User: The target is a thioesterase superfamily protein from Natrialbaceae: MTTESIEQQSSFIETFVTRSEYLSWLDVCIEEEGRESVTASLPASEHVFNPAQGTTPAINGGVISSLVDVAGGFAIWTACTDEQIQLTTTDMNVSFLQPARTDLTATAEVVKIGDTIGVAEIVVESASKADPVATGRTTYYIDSDSEQD

The starting design is a 74-residue minibinder: DPAEAIGQLMVEVRRRLKALGVPRDDRRRVLHGAQRRLKAAPVDPAAAARYMRDREARLDRMIRELIEEVRAAR

A model of the two together, with the target as the first chain:
Amino acid sequence: MTTESIEQQSSFIETFVTRSEYLSWLDVCIEEEGRESVTASLPASEHVFNPAQGTTPAINGGVISSLVDVAGGFAIWTACTDEQIQLTTTDMNVSFLQPARTDLTATAEVVKIGDTIGVAEIVVESASKADPVATGRTTYYIDSDSEQD
Amino acid sequence: DPAEAIGQLMVEVRRRLKALGVPRDDRRRVLHGAQRRLKAAPVDPAAAARYMRDREARLDRMIRELIEEVRAAR
């Protein structure tokens, strides 16, 4: 088996996004899938913004948090060799550094992966800015046998 | 399964955009457009099978059209 065969069979995260009504509503797309890393994006559509309240509106923090969570989980998934792995988020920390008003890109990388625990870190950028708009750290329980637990 | 087929096609679109040397911001916009077009396609099983067999030419045409749209919007 070649690396190309494995990559062709690893459409899981794109399929997951397409199958999820929530992620599809956010229009999440996968820009990059690397070794223990993922870059995911979503467009700054009107429905992801907070309402205007006397200032220029910004993207809702929960939308950013959702992107952090899904990108982190996908990064952990790319580090696992078993396509039947189930991931459950057990902790998520997000720091919101500045308002975001343009398309979001989250770059997630694996920090640590063990038998049952994976940790990722995430940096969120807005398309027109050089500095991050948010950073995150996420932890996942890795379940390879969902029948018993 | 339509979601799995779309997922496979999106992996291929991403790969082709990189091979063509499309800049990152343009790749992002093309990927969003490709996802919308693929989700809008009819789900006739016979048509889907033909699409997967002929995907090289169909993806090439869709990608060229989307790149032109992205460039024109600049």

Where does it sit?

Model: The binder's first two helices lie across a helical stretch of the target, including E14, T18 and R19, and a neighbouring strand carrying C29 and the acidic run E31, E32 and E33. All structures and binding effects here are computed predictions, not experimental results. Each step swaps binder residues in the template, the best design so far.

User: What happens with Q to M at position 35 and K to P at position 39?

Model: Both sit in helix 2. Q35 hydrogen bonds to the target's V28 backbone and touches its C29, while K39 meets target T18 and S24. Predicted binding is greatly reduced, and the template stays. No reliable pose emerges. Proline may disrupt the helix, and neither new side chain can donate the old hydrogen bonds.

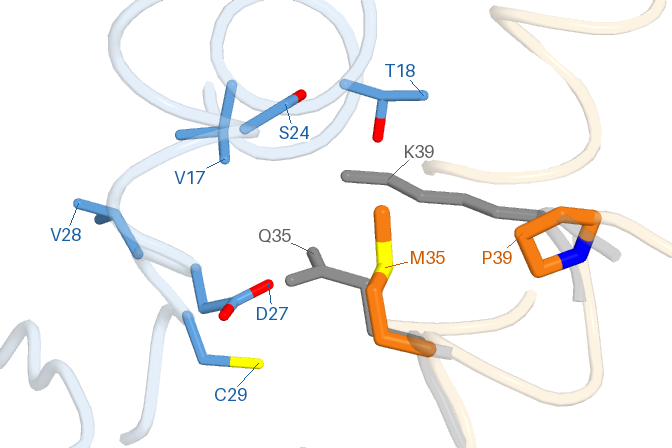
Q to M at position 35 and K to P at position 39, overlaid on the earlier pose near target T18, S24 and V28, with old side chains gray, new ones orange and target residues blue. In every panel, a dashed line is a polar contact in that particular model; the discussion ignores those that don't recur across predictions.

User: And R to N at position 15, A to S at position 34 and Q to R at position 35?

Model: Only Q35 has steady contacts, with target V28 and C29. This is a better predicted binder and becomes the template. R35 keeps the V28 bond, reaches target V17 and T18, and forms a salt bridge with target E14. N15 hydrogen bonds to target Q9, while S34 finds no partner. Arginine's reach and charge plausibly help, though no swap is isolated.

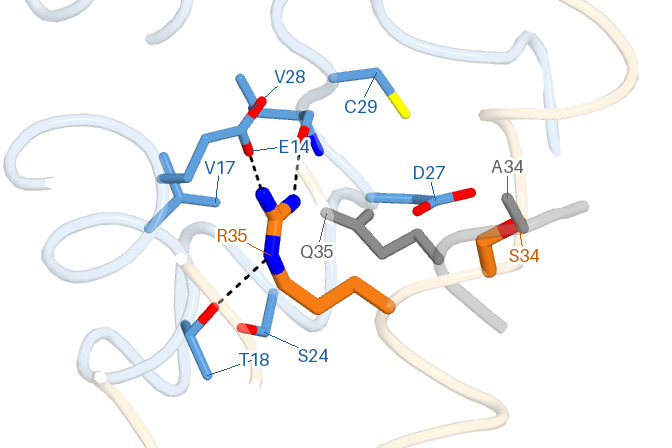
Q to R at position 35 and A to S at position 34, near target E14, V17, T18 and V28.

User: What about I to E at position 6, G to E at position 7, N to Y at position 15 and K to E at position 18?

Model: In helix 1, I6 rests on target T18, G7 skims the target's helix, N15 bonds to target Q9, and K18 pairs with target E32. The variant is predicted to bind much more weakly and is dropped. It has no dependable pose. Added glutamates may be repelled by the acidic site, and position 7 may lack room.

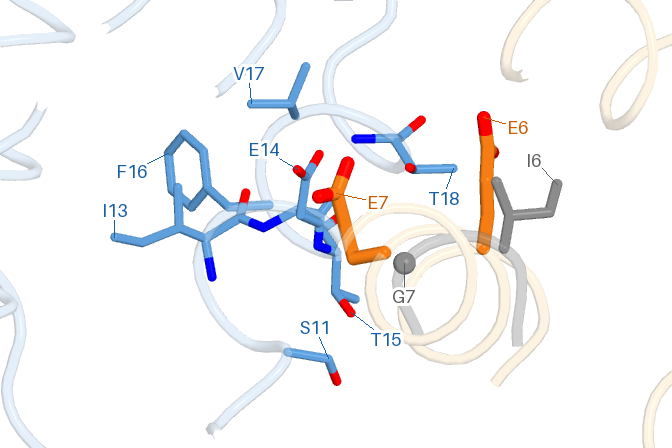
G to E at position 7 and I to E at position 6, overlaid on the earlier pose beside target E14, T15 and T18.

User: How do P to L at position 42 and D to E at position 54 fare?

Model: P42 is in a loop and D54 in helix 3, neither steadily touching the target. The pair is predicted to be advantageous and enters the template. The new residues also stay off the target, and small shifts elsewhere do not explain the gain.

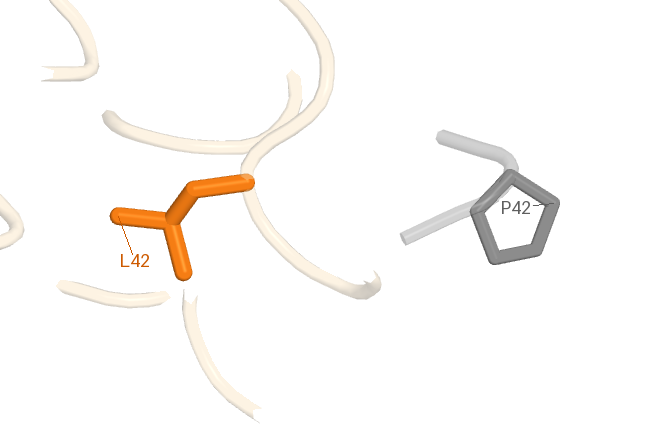
P to L at position 42, with the old binder overlaid on the new pose and no target residue close enough to draw.

User: Suppose we combine Q to H at position 8, K to E at position 18, R to E at position 24 and R to A at position 28?

Model: Q8 grazes target S11. K18 pairs with target E32, and R24 and R28, in helix 2, pair with target E31. The result is a poorer predicted binder, so the template holds. H8 settles against S11, but those salt bridges vanish and E24 puts a negative charge beside E31. The acidic strand probably prefers basic partners.

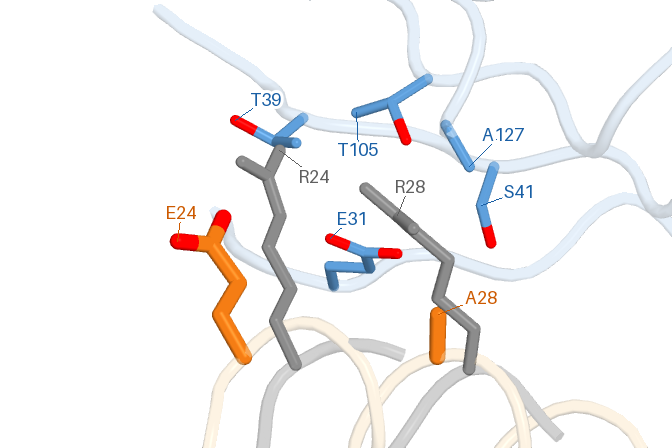
R to A at position 28 and R to E at position 24, near target E31, S41 and T105.

User: What of R to K at position 14 with R to Q at position 35?

Model: R14, in helix 1, bridges target E14 and E33 and lies against target I30 and E31. R35 touches target V17 and V28. The swaps are predicted to be severely damaging and are not kept. K14 retains the E14 bridge and bonds to the I30 backbone but loses E33, while Q35 loses V17. Lysine may be unable to replace arginine's broad, flat charged group.

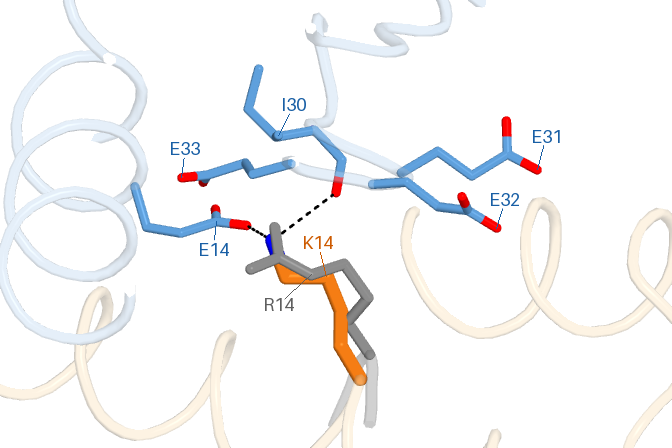
R to K at position 14, among target E14, I30, E31 and E33.

User: Does D to T at position 44 matter?

Model: This loop residue has no steady target partner. Predicted binding is essentially unchanged, and the template keeps D44. Threonine finds no partner either.

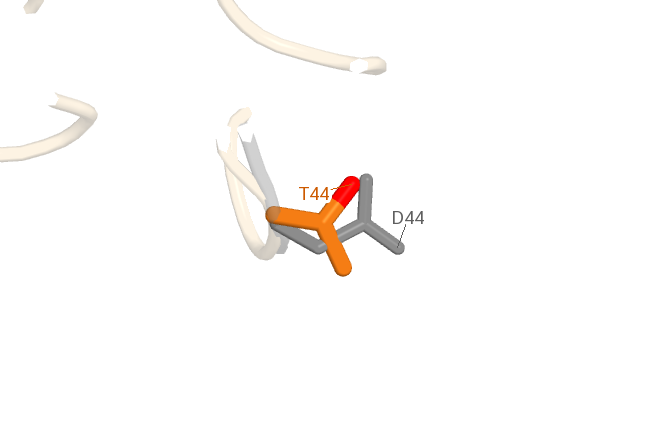
D to T at position 44, with no target residue close enough to draw.

User: How about A to P at position 3, V to I at position 11 and R to Q at position 35?

Model: A3 touches target R19, V11 touches target S11 and E14, and R35 meets target V17 and V28. This variant is predicted to bind more weakly and is set aside. P3 adds a backbone hydrogen bond with target T18, I11 keeps valine's partners, and Q35 trades V17 for target C29. Losing arginine's reach is a possible cause.

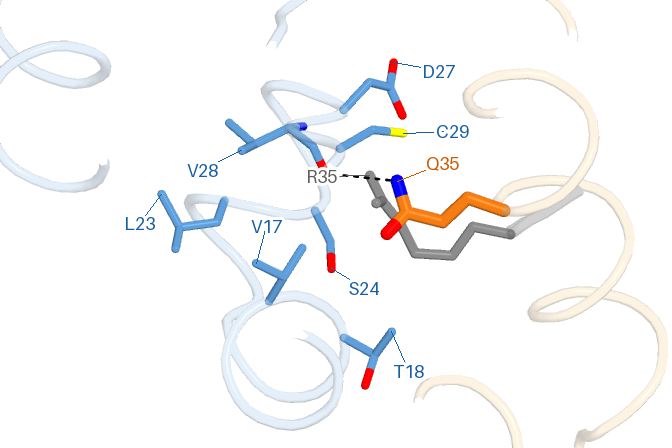
R to Q at position 35, near target V17, V28 and C29.

User: And A to I at position 3 with R to K at position 14?

Model: A3 leans on target R19, and R14 spans target E14 and the acidic strand. Predicted binding is sharply reduced, so the template stands. I3 adds target T18. K14 keeps its bridges to E14 and E33 this time but no longer lies along the strand. Both lysine variants fare badly, suggesting that arginine's shape matters beyond its charge.

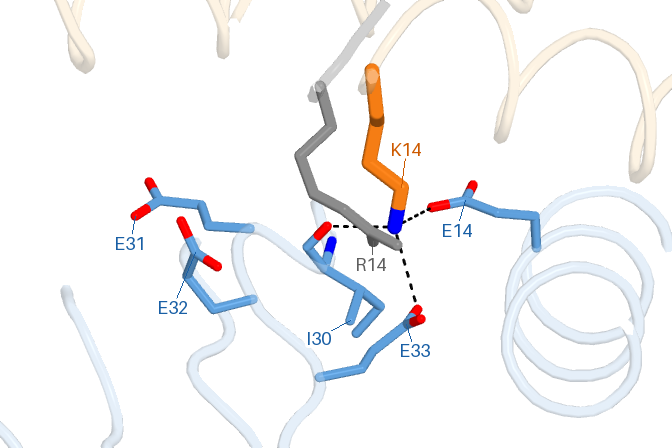
R to K at position 14, beside target E14, I30 and E33.

User: What comes of L to M at position 20, A to G at position 41, D to T at position 44 and M to L at position 62?

Model: These are spread over all three helices and a loop, without steady target contacts. Predicted binding is improved, and all four are carried forward. They remain off the interface, though binder K39 now rests against target T18. The contacts offer little explanation, and T44 alone is neutral in the earlier step.

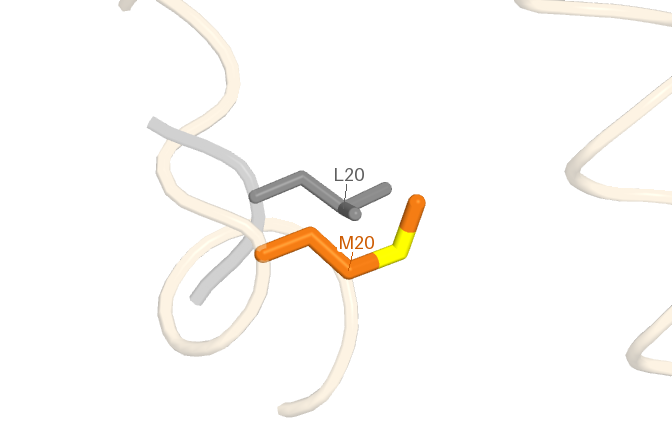
L to M at position 20, with no target residue close enough to draw.

User: What does D to W at position 1 do?

Model: D1, at the binder's tip, forms a salt bridge with target R19. The swap makes a far poorer predicted binder and is discarded. W1 has no steady contact, so the lost charge pair is the likely cause.

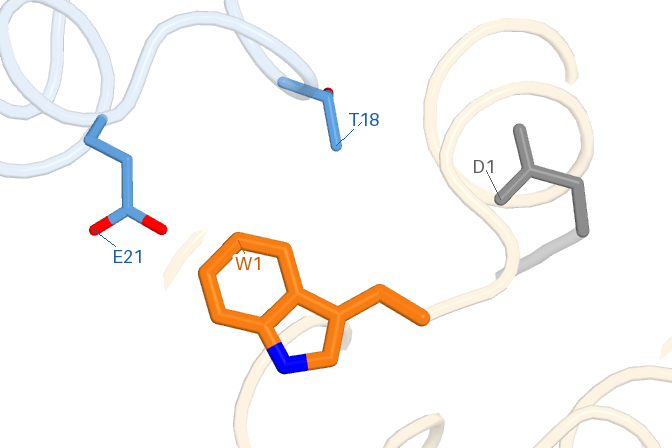
D to W at position 1, with the old binder overlaid on the new pose, near target T18 and E21.

User: And E to R at position 12?

Model: E12 is in helix 1, with no lasting target contact. The swap is predicted to be damaging, and E12 stays. R12 gains no partner, while binder R35 loses a hydrogen bond to the target's E14 backbone. The cause is unclear, but extra positive charge alone seems insufficient.

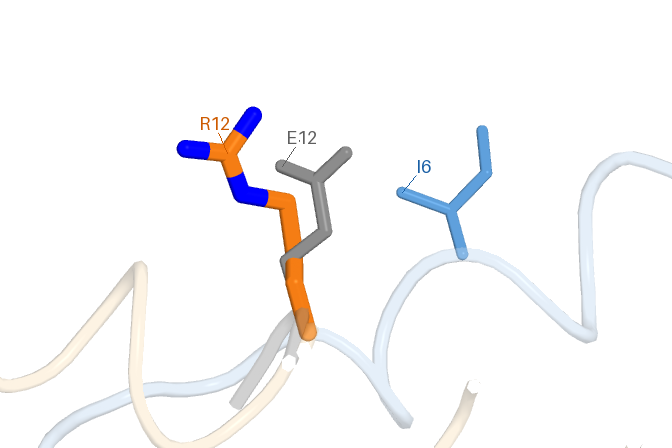
E to R at position 12, near target I6.

User: What about H to I at position 32?

Model: H32, in helix 2, hydrogen bonds to the target's D27 backbone and rests against its D27, C29 and P43. The variant is predicted to bind more tightly and becomes the template. I32 keeps those neighbours without the hydrogen bond. The largely nonpolar surface of C29 and P43 probably suits isoleucine better.

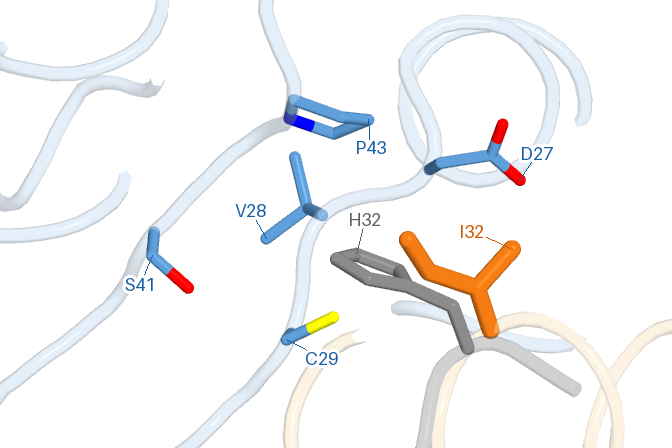
H to I at position 32, against target D27, C29 and P43.

User: How do D to N at position 1, K to E at position 18 and R to K at position 35 turn out?

Model: D1 pairs with target R19, K18 holds target E31 and E32, and R35 engages target E14, V17 and T18. Predicted binding is heavily reduced, and the template remains. N1 and E18 lose their partners, and K35 shifts to target V28 and C29. The broken salt bridges probably share the blame.

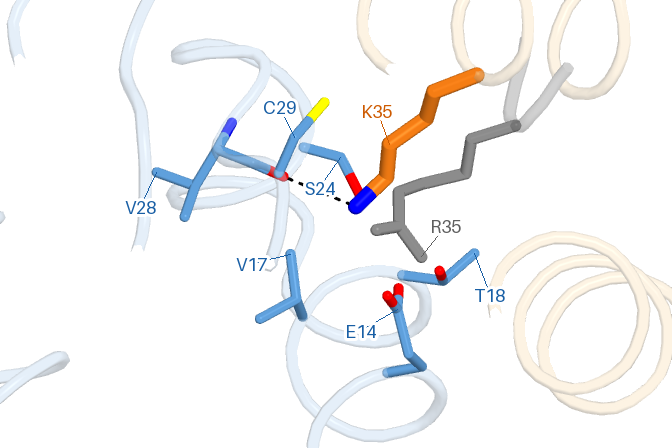
R to K at position 35, near target E14, T18, V28 and C29.

User: What about V to A at position 11, R to F at position 14 and R to Q at position 35?

Model: V11 touches target Q9, S11 and E14, and both arginines form salt bridges with that same E14. The combination is predicted to bind far more weakly and is dropped. No trustworthy pose is found. Removing both positive charges around E14 is a likely reason.

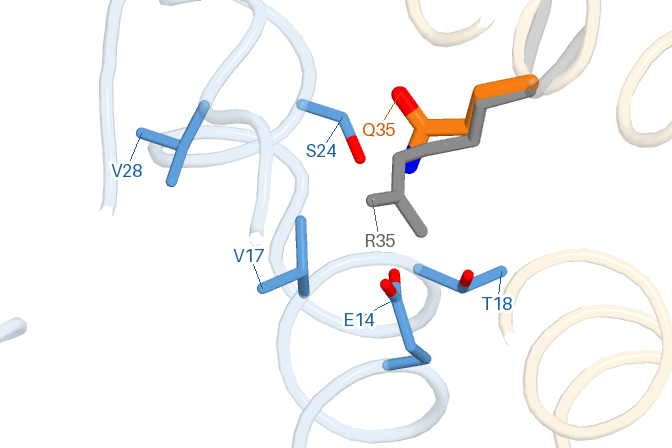
R to Q at position 35, overlaid on the earlier pose near target E14, V17 and T18.

User: And A to P at position 3, Q to R at position 8 and R to Q at position 35?

Model: A3 touches target R19, Q8 touches target S11, and R35 holds target E14, V17 and T18. This is a poorer predicted binder, leaving the template in place. P3 gains T18, R8 only brushes S11, and Q35 retreats to target V28 and C29. Binder R14 also loses target E33. Giving up these charge pairs probably contributes.

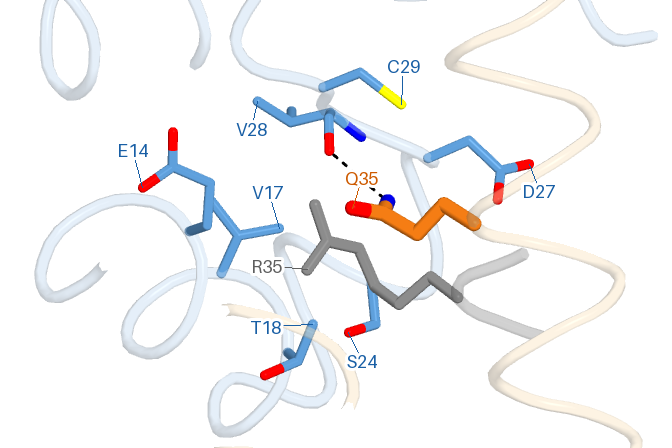
R to Q at position 35, near target E14, V17, V28 and C29.

User: Which design is best overall?

Model: The template that gains I32 is a far better predicted binder than the start, with a confidently modelled interface: DPAEAIGQLMVEVRNRLKAMGVPRDDRRRVLIGSRRRLKAGLVTPAAAARYMREREARLDRLIRELIEEVRAAR

It carries N15, M20, I32, S34, R35, G41, L42, T44, E54 and L62.

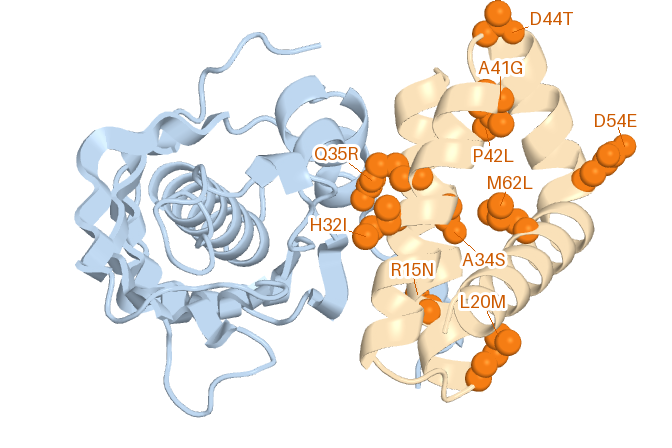
The final complex, target pale blue and binder pale orange, with side chains that differ from the start as orange spheres.

User: So what does this target want from a binder?

Model: The predictions favor arginines at binder positions 14 and 35 around target E14, with basic residues at 18, 24 and 28 facing the acidic strand, although these are only tested in combinations. Single swaps support aspartate at position 1, opposite target R19, and nonpolar isoleucine at 32, against target C29 and P43. Binder I6, M10, V11 and L31 supply further nonpolar contact, while N15 and K39 add hydrogen bonds.

The predictions argue against glutamates facing the acidic strand, lysine as a stand-in for either central arginine, losing the charge at position 1, arginine at 12 and, tentatively, proline at 39.